Scientist: The target is the S23 ribosomal protein from Bacillota: MFFQKMIVWDKAKKLTIDTYRLVKFLPKEELYSLSDQMRRAAISIISNIAEGSGRVTARETRYFLGIARGSVNELHAQLIVCQELEYLTQAQVKPLMALSDEVRRMLTSLIAKESYD

The starting antibody Fv, numbered sequentially along each chain, is: VH: DVQLQESGPSLVKPSQTLSLTCSVTGDSNRLAPRSWIRKFPGNRLEYMGFVSPNNEAIYNPSLKSRISITRDTSKNQYYLDLNSVTTEDTATYYCANLNGKYWGQGTLVTVSA VL: DIVLTQSPATLSVTPGNSVSLSCRASQSIDKDLHWYQQKSHESPRLLIKYASQSLSGIPSRFSGSGSGTDFTLSINSVETEDFGMYFCQQTHTIPQTFGGGTKLEIK

In silico complex, binder last:
């Protein structure tokens, strides 16, 4: 698929896979709360990038890329909470926070490009 | 009022497995990861690894093939197993919470024939 | 692994004077550096977290500064109970690592 050739999609996929691996360290008490929400936020990123790449108009593309960026921010906040609750170390969290920042910056750039259509 | 205490043998023979228990009492965060750290003669500290409440562990790569850290949340205990020890494993072993605020008193383990 | 180099190895000081202990990282660790004190026959005691954040129960004469690769622990007006070993620890990258320590001793 065309979206599979996008660098932002590759980075978002890695972020999703790494999030799934990381939530295994969260306690069972979070299975249906923080763990579930983090998995959902990660999936929303890749799903909305793929959806936006298949749209015809710039407005539709920006809409889905905007949702994806919002989901990146949600996941970033959830990573901060994991660290503050002492569920995860900084060494576990910081690589994902850095990757999320990278994806957010790429989405911001792509959204800006769509504004000139 | 959080207390950690290491227990186990003080002498282990080379090639054997070093096994230690950390018992946790007081109002500790049972959901937080638990750590093992050792201090060699000469004051060098080495972080050995930590374990989550779900028995997911991360180890220092230098120990990867020899180390196991596990926990029994129902007993509020966690364990260190270090296989195939040598005299270079002689150290004081500490259990500690993840954020480094609470440490056990430490237990000296000597590896000698 | 990230190497933390502490200097000096030994620091002799007269009580009442102020001192600074150095920790240098082999690569940037942002502010993910922590300082510990360990006196003879005691467990390590956390003094400063995240380079500069104070902790409850730690005397205010202890302070930390730095980011990236260069970090400093400062002790204003050293007291006799402050003598012992001081270690820095990074938690930026697994494996977490410690510095080799600085011994603070009476002059």

Colleague: All structures and outcomes here are computed, and none has been checked by experiment.

Scientist: The first trial changes light-chain Ile94 to Leu, in CDR-L3, where it rests against target Ala91. What's the predicted effect on binding?

Colleague: Positive, so this becomes the baseline. Leucine touches the same alanine. Its different branching may fit better, but the contacts don't explain the gain.

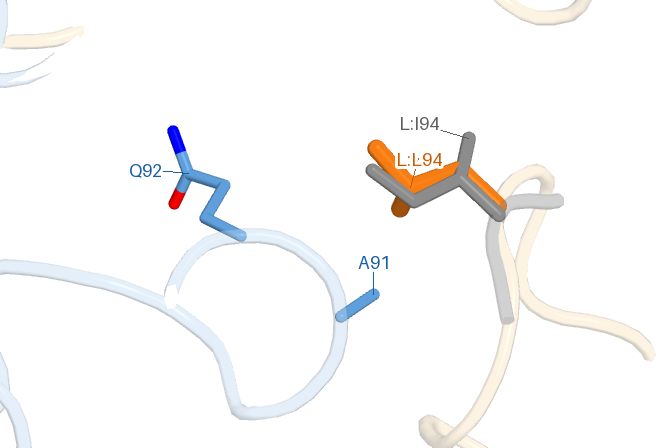
Light-chain Ile94 to Leu near target Ala91 and Gln92, with the old side chain gray, the new one orange and target residues blue. Only one of the repeated predictions is pictured each time, with dashes for its possible hydrogen bonds; a bond that most other predictions lack is treated as absent in the text.

Scientist: Light-chain His92 only grazes target Ala91 and Lys94. If we swap in His92 to Asp, is the binder expected to hold on any differently?

Colleague: Not really, and the baseline stays. Aspartate forms a salt bridge with target Lys94, but light-chain Asp30 and Asp32 already pair with that lysine, so another partner may add little.

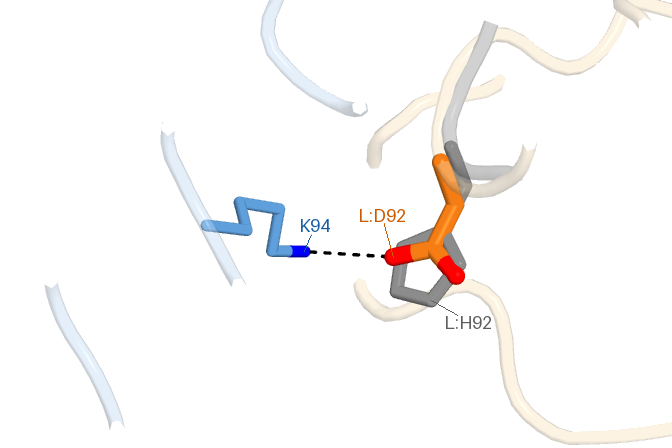
Light-chain His92 to Asp beside target Lys94.

Scientist: Next come heavy-chain Asn54 to Asp and Glu56 to Ala, with light-chain Thr93 to Trp. In CDR-H2, Asn54 hydrogen-bonds to the target backbone at Lys24 and Leu26, and Glu56 lies against target Lys24 and Phe25. Thr93 skims target Ala91. Does this weaken predicted binding?

Colleague: Yes, greatly, and no reliable pose emerges. Aspartate lacks asparagine's hydrogen-bond donor, which may matter, but the three replacements can't be separated.

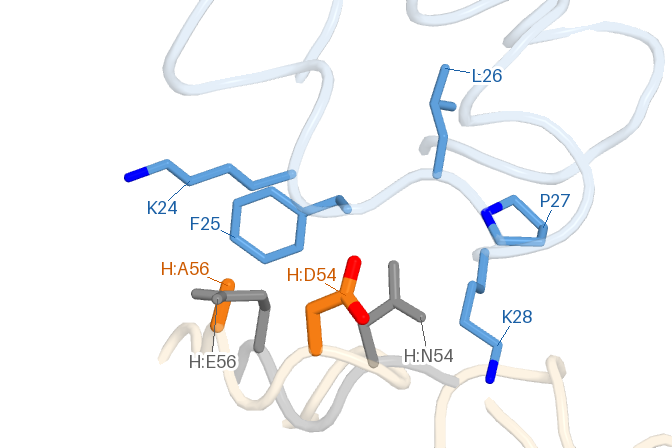
Heavy-chain Asn54 to Asp and Glu56 to Ala by target Lys24, Phe25 and Leu26.

Scientist: Take heavy-chain Ser52 to Trp, with light-chain Leu94 to Trp and Gln96 to Ala. The old residues touch target Phe25, Ala91 and, faintly, Thr89, respectively. What's the computed effect?

Colleague: Strongly negative. The binder can't be placed with confidence. Two bulky indoles at existing contacts could crowd the interface, though that is an inference.

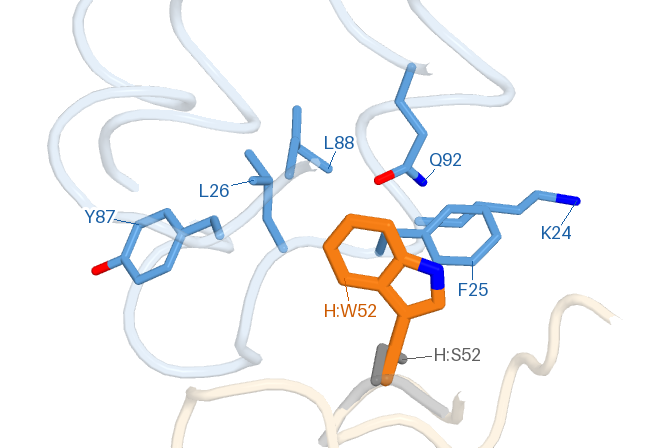
Heavy-chain Ser52 to Trp, laid onto the earlier pose, near target Phe25 and Tyr87.

Scientist: Heavy-chain Pro33, in CDR-H1, sits against target Tyr87, while light-chain Thr91 brushes target Gln90 and Ala91. With Pro33 to Ala and Thr91 to Ile, does the modelled grip change?

Colleague: Yes, it holds better, and both replacements enter the baseline. Heavy-chain Ala33 makes a backbone-to-backbone hydrogen bond with target Glu86, plausibly because alanine has the backbone NH that proline lacks. Light-chain Ile91 packs against target Gln90 and bonds backbone to backbone with Ala91. Heavy-chain Asn29 also gains a bond to the target's Leu85 backbone, and heavy-chain Leu98 engages target Glu86. Either replacement could drive the gain.

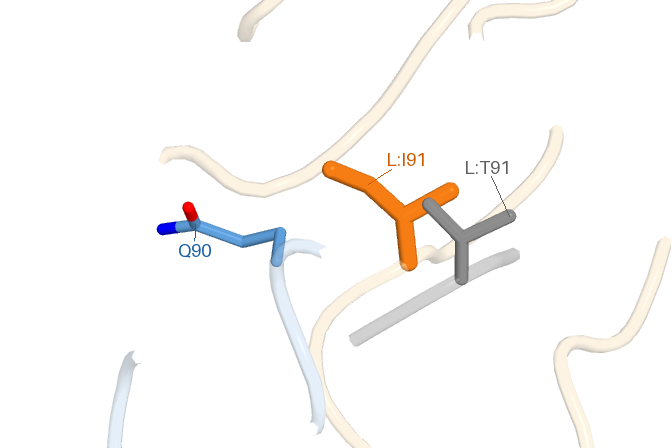
Light-chain Thr91 to Ile beside target Gln90.

Scientist: Now heavy-chain Ala33 to Met, with light-chain His92 to Trp and Leu94 to Trp. Ala33 has that bond to target Glu86, His92 now leans on target Lys94, and Leu94 meets target Ala91. Is this predicted to be a weaker binder?

Colleague: Yes, much weaker, with no trustworthy pose. All three side chains grow, so crowding is plausible, but no single culprit can be named.

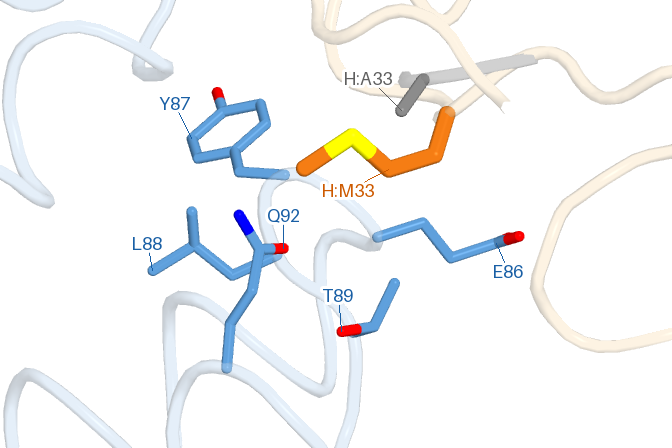
Heavy-chain Ala33 to Met, laid onto the earlier pose, near target Glu86, Tyr87 and Leu88.

Scientist: What effect is expected from heavy-chain Asn54 to Gly and Leu98 to Arg? Asn54 bonds to the target's Leu26 backbone. Leu98, in CDR-H3, contacts target Glu86, Leu88 and Thr89, and its backbone bonds to Glu86.

Colleague: Very negative, and the binding arrangement is uncertain. Glycine removes a hydrogen-bonding side chain, while arginine puts a charge where leucine was packing. Either could be costly.

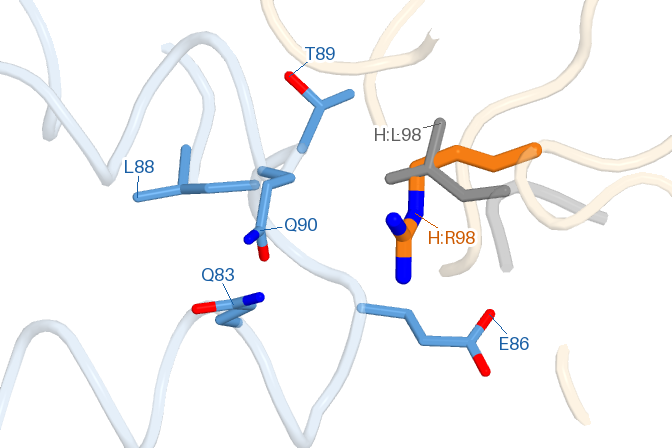
Heavy-chain Leu98 to Arg near target Glu86, Leu88 and Thr89.

Scientist: Heavy-chain Ala32 touches target Glu86, and heavy-chain Glu56 lies along target Lys24 and Phe25. Do Ala32 to Gly and Glu56 to Tyr alter the predicted hold?

Colleague: Yes, it improves, and both are carried forward. Gly32 only skims target Leu85, Glu86 and Tyr87, while Tyr56 keeps the same neighbours as the glutamate. Glycine might let the loop settle more comfortably, but the contacts give no clear explanation.

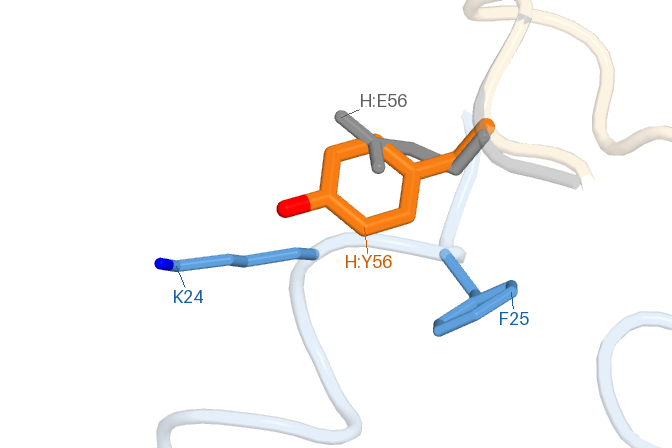
Heavy-chain Glu56 to Tyr beside target Lys24 and Phe25.

Scientist: Given that light touch on target Leu85, Glu86 and Tyr87, does heavy-chain Gly32 to Glu weaken computed binding?

Colleague: Yes, by a lot. The new glutamate presses against target Glu86, bringing two negative charges together, and light-chain Asp30 stops packing against target Lys94. Repulsion is the likely cause, perhaps with added bulk.

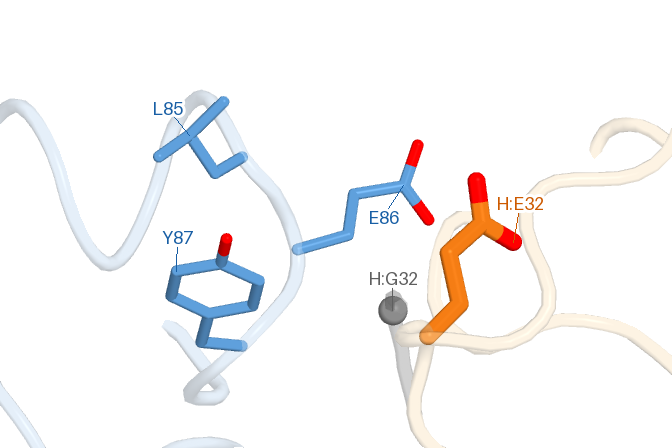
Heavy-chain Gly32 to Glu near target Leu85, Glu86 and Tyr87.

Scientist: Consider heavy-chain Ser52 to Tyr, with light-chain Asp32 to Gln and Tyr50 to His. Ser52 contacts target Phe25. Asp32, in CDR-L1, hydrogen-bonds to target Gln90 and pairs with Lys94. Tyr50, in CDR-L2, bonds to target Gln83 and rests on Gln90. What's the predicted effect?

Colleague: Heavily negative, with no dependable pose. Glutamine can't keep the salt bridge, histidine has less reach, and tyrosine may overfill the serine's space. Any of these might contribute.

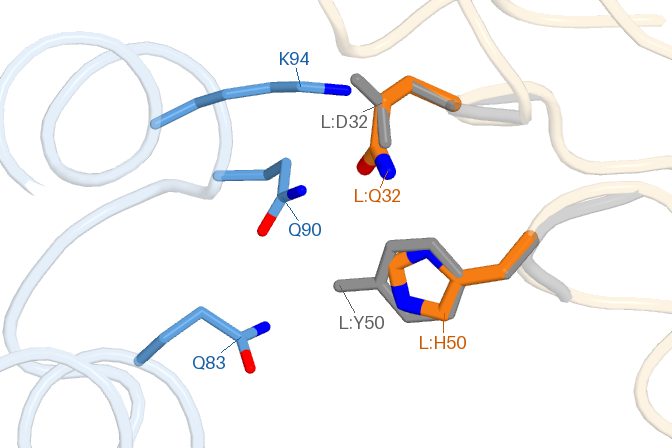
Light-chain Asp32 to Gln and Tyr50 to His, laid onto the earlier pose, near target Gln83, Gln90 and Lys94.

Scientist: Suppose we swap heavy-chain Ser52 to Thr, next to target Phe25, and light-chain Asp30 to Asn, where the aspartate forms a salt bridge with target Lys94. Does the modelled hold differ?

Colleague: Yes, it drops sharply. Thr52 still meets Phe25, but Asn30 hardly reaches the lysine, although light-chain His92 gains a hydrogen bond to it. Heavy-chain Asn54 trades its bond to the target's Lys24 backbone for one at Lys28 and picks up Pro27. The lost charge pair or a shifted CDR-H2 could be responsible.

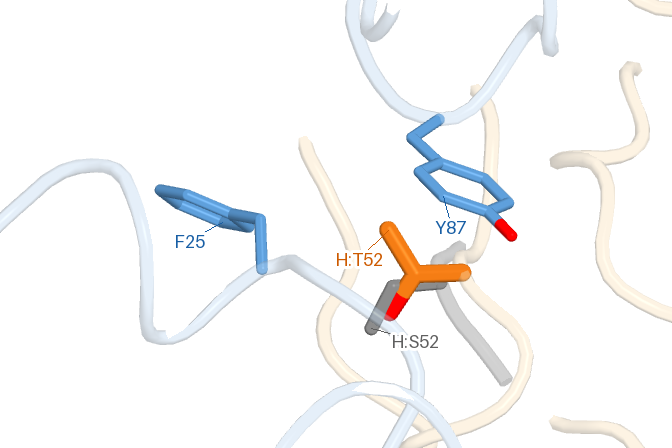
Heavy-chain Ser52 to Thr near target Phe25 and Tyr87.

Scientist: Heavy-chain Phe50 packs against target Thr89 and Gln92, and light-chain Thr93 grazes target Ala91. Are Phe50 to Ile and Thr93 to Asn expected to weaken binding?

Colleague: Yes, considerably. Ile50 scarcely reaches either partner, Asn93 remains marginal, and light-chain Asp30 loses its packing against target Lys94. Removing the broad aromatic ring seems the likelier cause, though it isn't isolated.

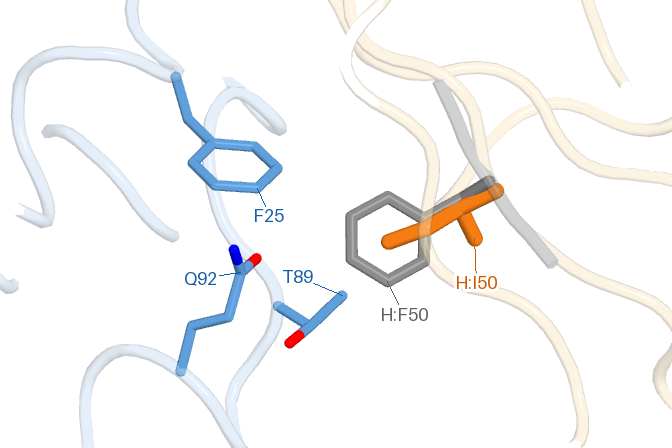
Heavy-chain Phe50 to Ile near target Phe25, Thr89 and Gln92.

Scientist: How about light-chain Ile91 to Phe and Thr93 to Ile? Ile91 contacts target Gln90 and has the backbone bond to target Ala91, which Thr93 just brushes. What's the computed effect?

Colleague: Negative, so the baseline stands. Phe91 still touches Gln90 but loses the backbone bond, and Ile93 stays peripheral. Light-chain Tyr50 and Asp30 lose their packing against target Gln90 and Lys94, respectively. The larger ring may nudge the light chain away.

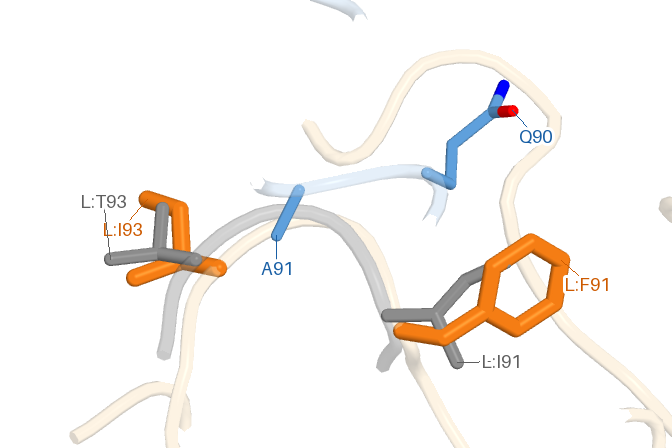
Light-chain Ile91 to Phe and Thr93 to Ile beside target Gln90 and Ala91.

Scientist: Heavy-chain Leu31 touches target Pro27, Glu29 and Tyr87, heavy-chain Pro53 touches target Pro27, and light-chain His92 rests on target Lys94. With Leu31 to Arg, Pro53 to Ala and His92 to Asp, is the predicted grip different?

Colleague: Yes, it holds better, and all three join the baseline. Arg31 gives up Tyr87 but keeps its other contacts and forms a salt bridge with Glu29. Ala53 still meets Pro27. Asp92 pairs with Lys94, while light-chain Asp30 loses its packing there. Matching charges probably helps, but Asp92 alone was neutral on an earlier baseline, so its share is unclear.

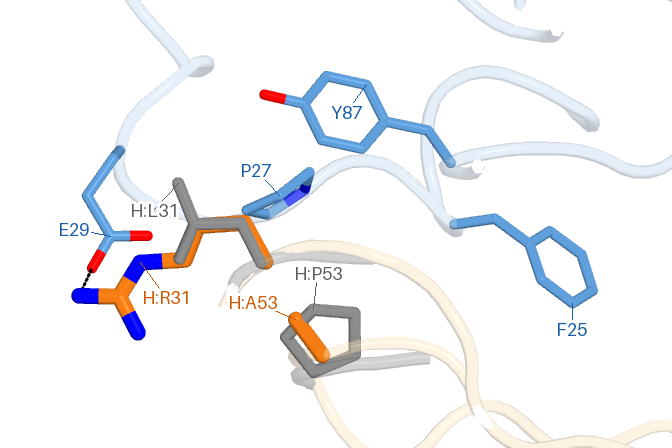
Heavy-chain Leu31 to Arg and Pro53 to Ala near target Pro27, Glu29 and Tyr87.

Scientist: Heavy-chain Asn54 bonds to the target backbone at Lys24 and Leu26, and light-chain Gln96 lightly touches target Thr89. Do Asn54 to Phe and Gln96 to Thr make a weaker binder in the predictions?

Colleague: Yes, far weaker. Phe54 lies against target Leu26, Pro27 and Lys28 without those hydrogen bonds, and Thr96 has no lasting contact. Packing probably can't substitute for the amide's bonds, though Asn54 is never replaced alone.

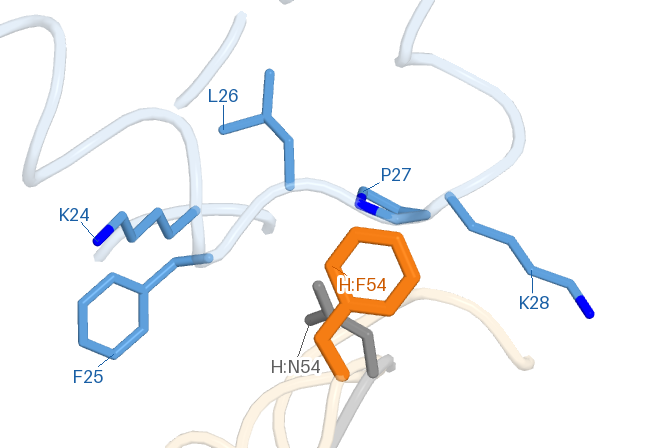
Heavy-chain Asn54 to Phe along target Lys24 through Lys28.

Scientist: Take heavy-chain Asn55 to Gln, Tyr56 to Glu and Lys101 to Thr. Only Tyr56 has steady contacts, with target Lys24 and Phe25. What's the expected effect?

Colleague: Positive, and all three are kept. The restored Glu56 touches the same pair, while Gln55 and Thr101 make no consistent contact. Heavy-chain Ser52 gains a hydrogen bond to the target's Phe25 backbone, and heavy-chain Asn54 loses its bond to Leu26. The loop may settle differently, but the cause is unclear. Both glutamate and tyrosine at heavy-chain 56 appear in improved designs.

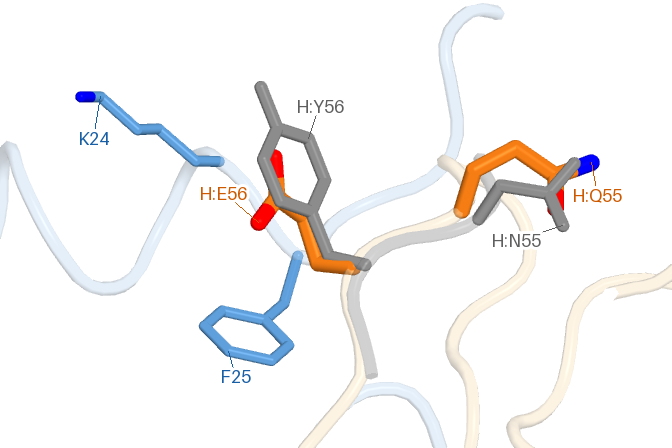
Heavy-chain Tyr56 to Glu and Asn55 to Gln near target Lys24 and Phe25.

Scientist: Which design is best overall?

Colleague: That last one, which has a confidently modelled interface and is predicted to bind far better than the start: VH: DVQLQESGPSLVKPSQTLSLTCSVTGDSNRRGARSWIRKFPGNRLEYMGFVSANQEAIYNPSLKSRISITRDTSKNQYYLDLNSVTTEDTATYYCANLNGTYWGQGTLVTVSA VL: DIVLTQSPATLSVTPGNSVSLSCRASQSIDKDLHWYQQKSHESPRLLIKYASQSLSGIPSRFSGSGSGTDFTLSINSVETEDFGMYFCQQIDTLPQTFGGGTKLEIK

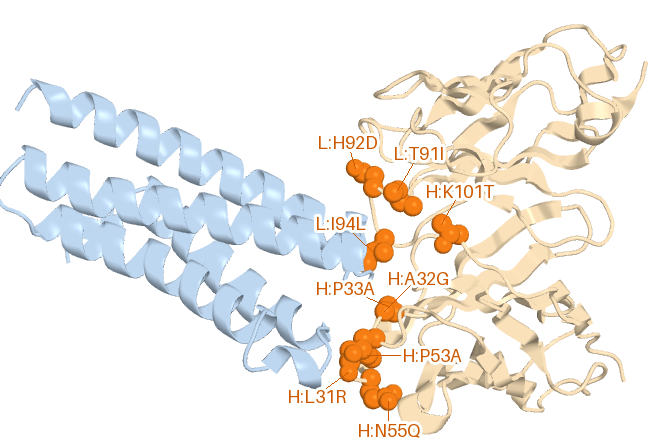
The final complex, with the target pale blue, the binder pale orange and side chains that differ from the start as orange spheres.

Scientist: So what does this target want from a binder?

Colleague: The predictions favor gripping two stretches, though many preferences rest on combined replacements. Along target Lys24 to Glu29, they favor small heavy-chain Ser52 and the amide of Asn54 for bonding to the target backbone, with heavy-chain Arg31 opposite target Glu29. Heavy-chain Phe50 supplies an aromatic ring spanning target Phe25, Thr89 and Gln92.

Along target Gln83 to Lys94, they favor small heavy-chain Gly32 and Ala33 beside target Glu86, which also takes hydrogen bonds from heavy-chain Asn97 and the backbones of Leu98 and Asn99. The leucine adds hydrophobic packing. Light-chain Tyr50 bonds to target Gln83, medium-sized aliphatic light-chain Ile91 and Leu94 suit target Gln90 and Ala91, and light-chain aspartates at 30, 32 and 92 surround target Lys94.

The predictions disfavor an acid at heavy-chain 32, and variants that add bulk at heavy-chain 33 or 52 or put aromatic rings at light-chain 91 or 94. They also disfavor variants that give up heavy-chain Phe50, Asn54 or Leu98, or the charge of light-chain Asp30 or Asp32.